User: The target is ferredoxin-type protein NapF.

Target sequence: MVLSTRTRRGFLTGSSSDDPAAIFPPERMLPPGATETSVRSCSGCGACVEACPTKIISIRSGAPTVDFRLGECTFCGQCAERCPEDVFPAGTADSFAHHAVIDDGCLANNYVDCQACRDSCPVGAIRFWPRLGGPFVPELDAHACTGCGACISVCPADAIAMKPRHREATHV

Starting binder: DLEEYIEVFKDDEEGREFVEMLRDYYEKGDKELKREILELLVKLYRRYRKNPRARELFKRAVRFLLRN

Folding the sequences together gives this model.
Amino acid sequence: MVLSTRTRRGFLTGSSSDDPAAIFPPERMLPPGATETSVRSCSGCGACVEACPTKIISIRSGAPTVDFRLGECTFCGQCAERCPEDVFPAGTADSFAHHAVIDDGCLANNYVDCQACRDSCPVGAIRFWPRLGGPFVPELDAHACTGCGACISVCPADAIAMKPRHREATHV
Amino acid sequence: DLEEYIEVFKDDEEGREFVEMLRDYYEKGDKELKREILELLVKLYRRYRKNPRARELFKRAVRFLLRN
């Protein structure tokens, strides 16, 4: 019997795919500063869960997991500060290894005026542009986006997901 | 189906209007109501930002309206 076919490694390595179908669900992200390797040190103690000021962290499958449906990450670093294990070996980070993407379900793209995601973005990564015969439509600047998730919980259409960031100077 | 919407939005005049229009859309399939419902929904969604039950109902309504 091999229930280990879906090991912790398989779970963690799935997040590195650049496949469009590998869009990250908003409830399965790692906290900033944690990696697929370092989360193996998690004891499940819940200190990060209690410390998170926006209450978006839970323990899933023995690892801390961020759920952006509940709110945003403010990059405060308290999860790393309170962790008694080596889950956050270099401390925290000021951005995620992903960025938001806005899909076709966006109400503005369906001719209903909505700018909630722009209004929620703390770094101004989302801009709305005019178009003929309808409300302004969003464009997200992936380079400006920190991946904080603030836009996800405010989207009434669930039209915003996270995509792995591929930071390559050879790409344009 | 609409019973949960009625309960959640009963104390909000615009919420009751939203539910009434959603009922009319469901029964009649009137395409002109779709945009009006979604515009009111956007306004109400912001108001209910801390109510997970209401937010889930709004998301269900969006899925229904955009597919019908």

Model: All structures and shifts in binding described here are computed predictions, unconfirmed by measurement.

User: What do Y45L, R46Y, V62W and R63K do to the binder?

Model: Predicted affinity falls sharply. Originally, Y45 hydrogen-bonds to the target's S153 backbone, R46 pairs with target D119, and V62 rests on target A157. The candidate has no reliable pose, so crowding by tryptophan is only a possibility.

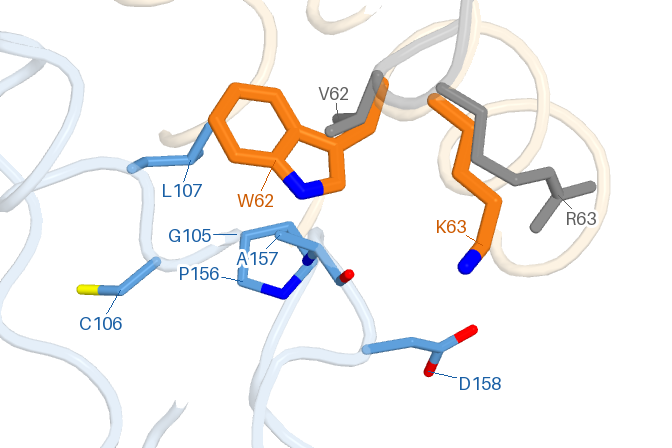
V62W and R63K on the earlier pose near target A157 and D158, with old side chains gray, new ones orange and target residues blue. Each close-up shows one of several predicted models, with close polar atoms joined by dashes; a bond that most other predictions lack is treated as absent in the text.

User: What about L38K, L41V, R63N and L66E?

Model: This candidate is far less likely to bind, by the model. L38 and L66 lie against target V112 and N110 respectively. Charges may be costly to bury there, though no dependable structure shows this. The starting binder remains the working design.

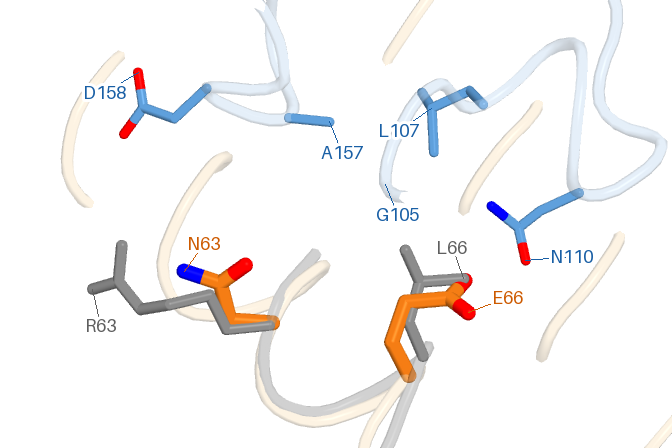
L66E and R63N on the earlier pose near target N110 and D158.

User: And R35M, Y45L, R49I and P52R?

Model: Predicted affinity rises greatly, making this the working design. In helix 3, M35 trades a backbone hydrogen bond for packing against target Y111 and V112, while L45 keeps only target P156. Loop residue I49 now covers target V154, and R52 in helix 4 bonds to the target's T54 and L70 backbones. Nonpolar coverage and new hydrogen bonds plausibly outweigh the loss of R46's salt bridge, but no change earns credit alone.

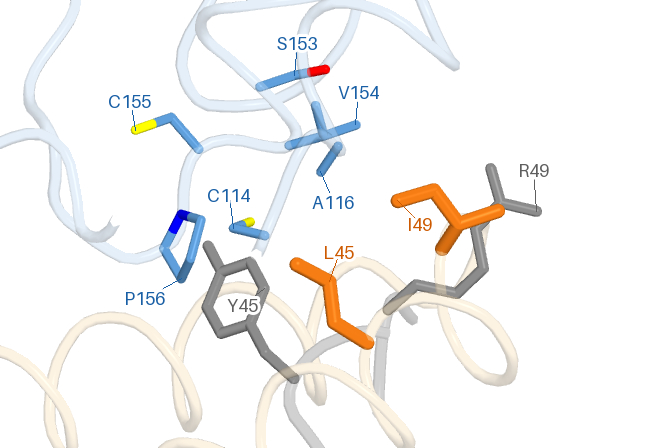
Y45L and R49I beside target V154 and P156.

User: How do L38I, E39L and K59D fare?

Model: They are predicted to be very harmful. K59, in helix 4, forms a salt bridge with target D158, which an aspartate would probably repel. Without a trustworthy pose, that cannot be separated from the changes near target V112.

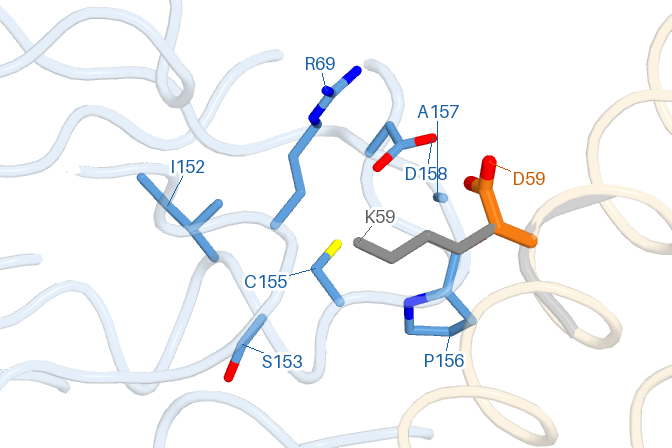
K59D on the earlier pose near target P156 and D158.

User: What happens with R46P, K59R and L66M?

Model: They are expected to enhance affinity, and all join the working design. R59 keeps the bridge to target D158 and adds hydrogen bonds to the target's R69 and S153 backbones. Arginine's broad hydrogen-donating tip may offset the nearby positive charge of R69. M66 sits more fully against target N110, while position 46 has no lasting contact before or after.

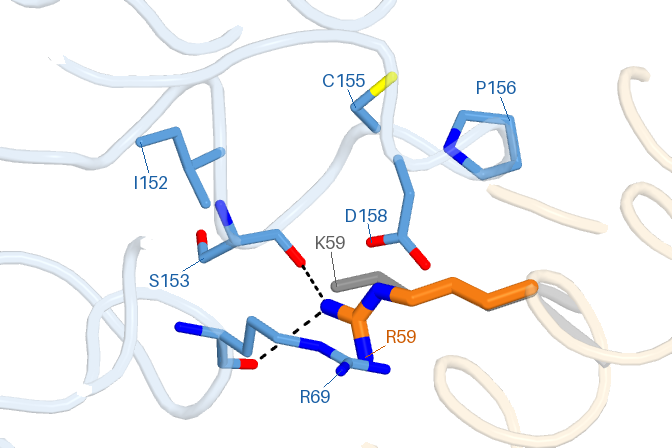
K59R among target R69, S153 and D158.

User: What of M21K, R52P, L57V and R59K?

Model: Predicted affinity drops steeply. K59 retains the salt bridge but loses arginine's backbone bonds, and P52 leaves target L70, suggesting that charge pairing alone is insufficient. Positions 21 and 57 stay off the target, though they could affect folding.

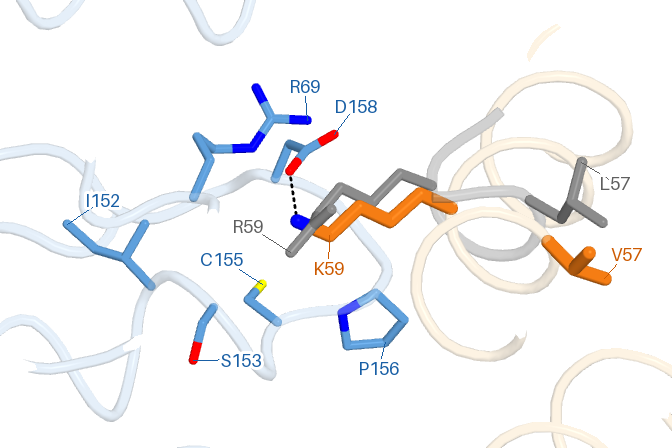
R59K and L57V with target R69, P156 and D158.

User: Suppose the changes are L45P, R52D and F58M?

Model: A large loss of affinity is expected. P45 loses target P156, D52 loses target L70, and M58 only grazes P156, as F58 does. R59 gains some backbone bonds, but it and R55 lose others. Proline may also distort helix 3.

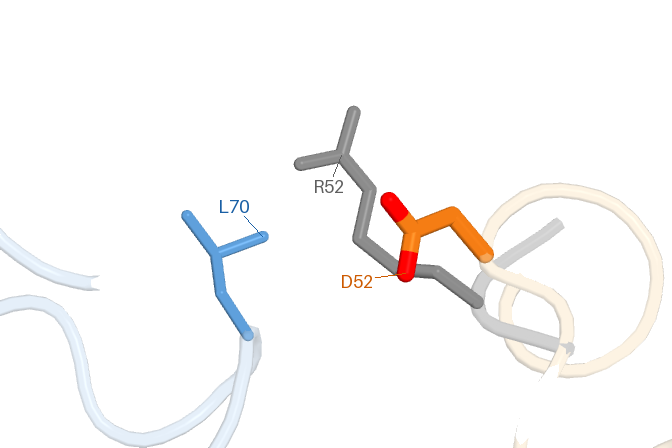
R52D beside target L70.

User: How about R52F, R55W and R59N, all in helix 4?

Model: By the model, binding becomes much less likely. The aromatic rings find packing, F52 on target R69 and L70, and W55 along target S153 to P156. However, the arginines' backbone bonds and the bridge from position 59 vanish, and the binder shifts. Bulk apparently substitutes poorly for these polar links.

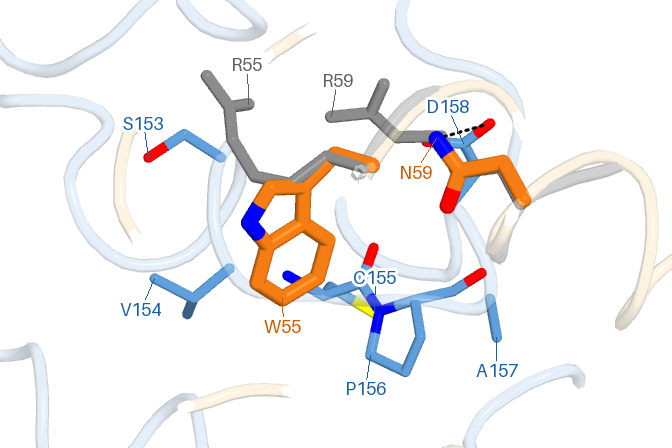
R59N and R55W near target S153 to D158, with the old binder overlaid on the new pose.

User: What follows from E39V, V42D and M66T?

Model: They are expected to reduce affinity greatly. V42 meets target C114, whereas D42 presses a charge against both V112 and C114, probably at the cost of shedding water. The shorter T66 also loses target N110.

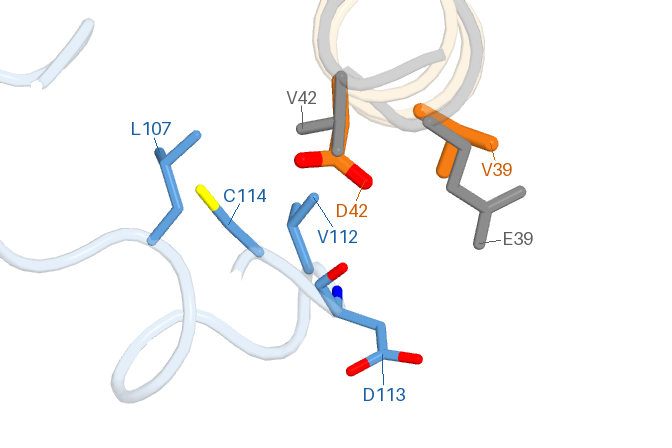
V42D and E39V beside target V112 and C114.

User: And L38K, E39H, L45P and R52H?

Model: Predicted affinity falls a long way. The changes replace side chains resting on target V112, P156 and L70, and no convincing pose emerges. A buried lysine or a proline-bent helix could contribute.

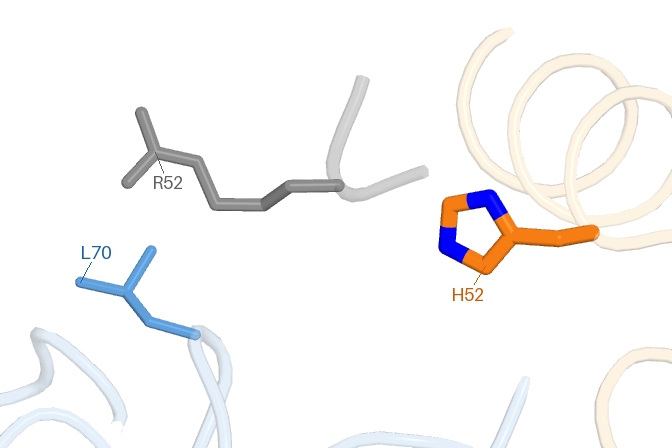
R52H on the earlier pose near target L70.

User: What do E39K, L45V, I49L and F58Y do?

Model: They are predicted to be harmful. V45 and L49 still meet target P156 and V154 respectively, Y58 gains packing on P156, and position 39 still skims target V112. These contacts do not explain the decline.

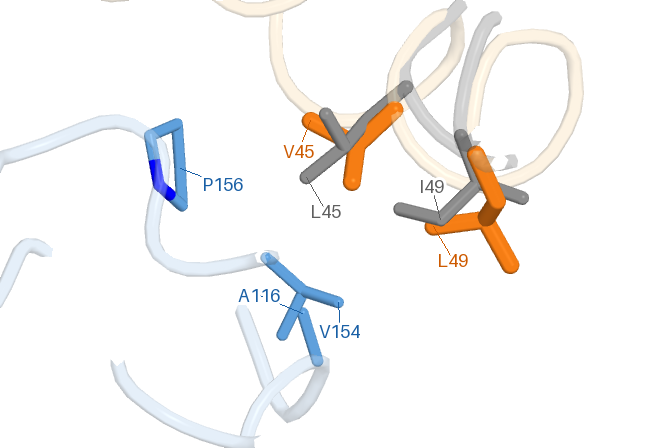
L45V and I49L near target V154 and P156.

User: How does a candidate with V42Y, F58M, R59V and R63Y compare?

Model: It is far less likely to bind, by the model. R59 and R63 both pair with target D158 in the working design, and neither replacement is charged. That loss is a plausible cause, although the candidate's placement is uncertain.

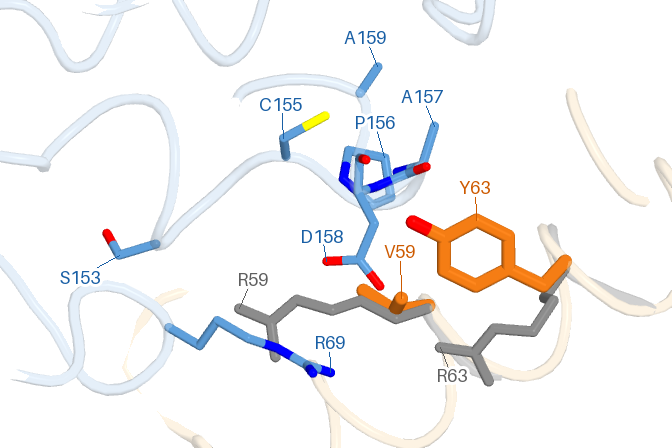
R59V and R63Y on the earlier pose near target R69 and D158.

User: What about Y25F, E39N, N51S and L65V?

Model: They are predicted to be harmless, with affinity about level, and are not carried forward. N39 just brushes target V112 and D113, and the other positions make no persistent contact, which may explain the tolerance.

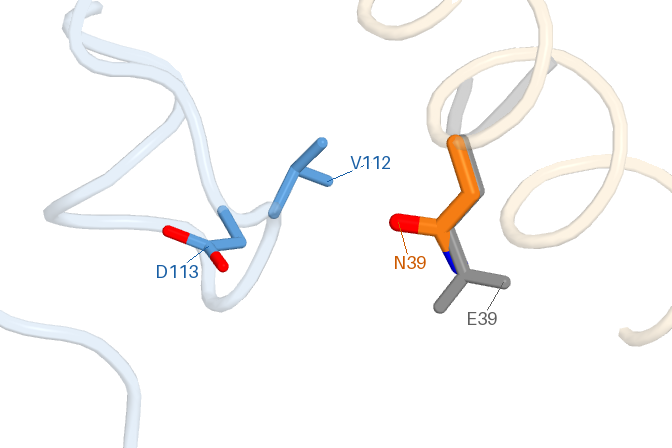
E39N beside target V112 and D113.

User: And L38M, R55H, V62Y and R63W?

Model: Modelled affinity falls heavily. Histidine probably cannot span R55's links to the target's R69, L70 and S153 backbones, and tyrosine may be too large where V62 meets target P156 and A157. No reliable pose is available to check either idea.

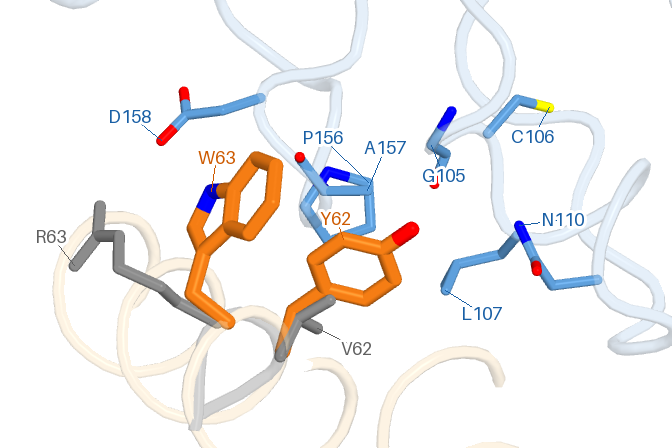
V62Y and R63W on the earlier pose near target P156, A157 and D158.

User: What comes of E56W, F58G and R59S?

Model: The set is predicted to be severely harmful. It removes E56's salt bridge to target R69 and R59's to target D158, while glycine may loosen helix 4. The new contacts cannot be assigned with confidence.

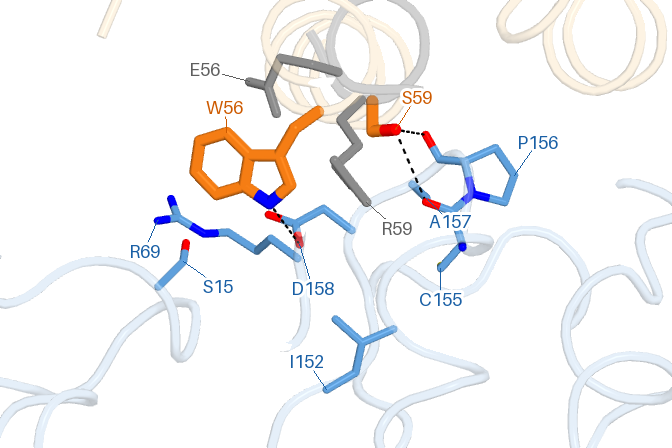
R59S and E56W near target R69 and D158.

User: How do L38Y, E39D, L45F and I49L turn out?

Model: Predicted affinity falls. Y38 extends to target L107, and F45 to target V154 and C155, but R59 gives up its bridge to target D158 while gaining backbone bonds. The extra packing may not repay that loss.

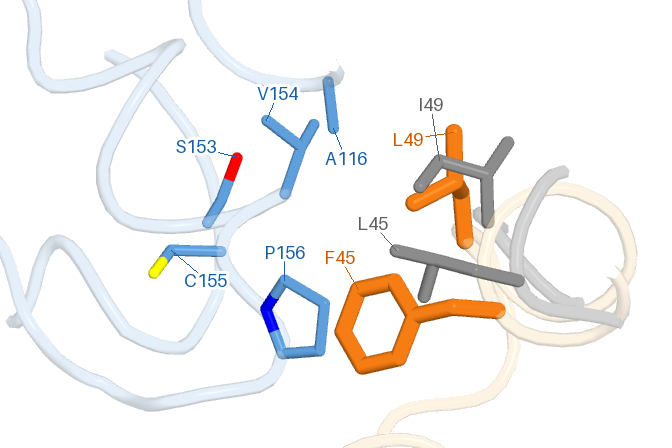
L45F and I49L beside target V154, C155 and P156.

User: What about M35W, R55K and V62R?

Model: They are expected to reduce affinity sharply. Lysine offers fewer hydrogen-bonding options than R55, R62 brings a long charged chain toward target P156 and A157, and W35 adds bulk by target Y111. Any might contribute, as the pose is unresolved.

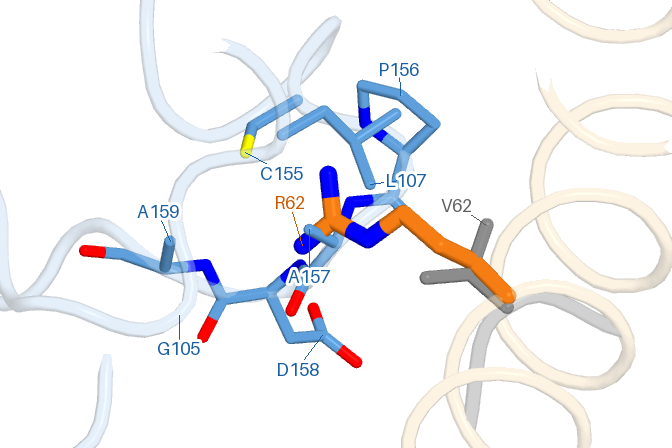
V62R on the earlier pose near target P156 and A157.

User: Which design is best overall, and what does this target want?

Model: The working design carrying R35M, Y45L, R46P, R49I, P52R, K59R and L66M leads, with a confidently modelled interface and predicted affinity far above the start.

Final sequence: DLEEYIEVFKDDEEGREFVEMLRDYYEKGDKELKMEILELLVKLLPRYIKNRRARELFRRAVRFLMRN

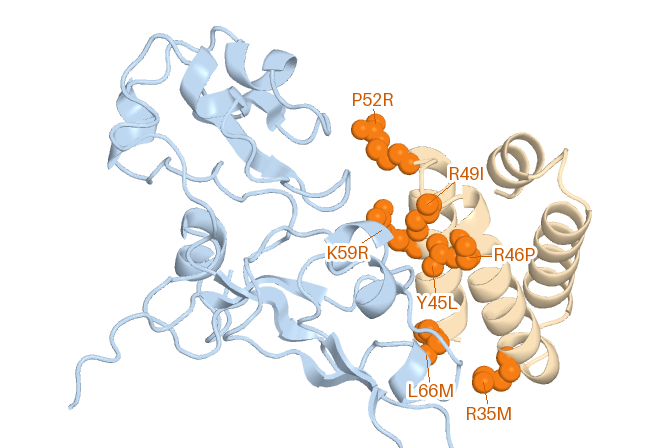
The final complex, with the target pale blue, the binder pale orange and side chains differing from the start as orange spheres.

The predictions favor moderately sized nonpolar side chains along helix 3 and the following loop: M35 and L38 on target V112, V42 on target C114, L41 and L45 on target P156, and I49 on target V154. In helix 4, they favor compact V62 against target A157 and M66 against target N110.

They also favor a polar network from helix 4, where R55 and R59 bond to the target backbone, R59 and R63 pair with target D158, and E56 pairs with target R69. Nearby, R52 lies on target L70.

Because changes come in groups, individual preferences remain inferences. Still, the predictions argue against charges at binder positions 38 and 42, proline at 45, bulky residues at 62, and replacing the arginines at 52, 55 and 59.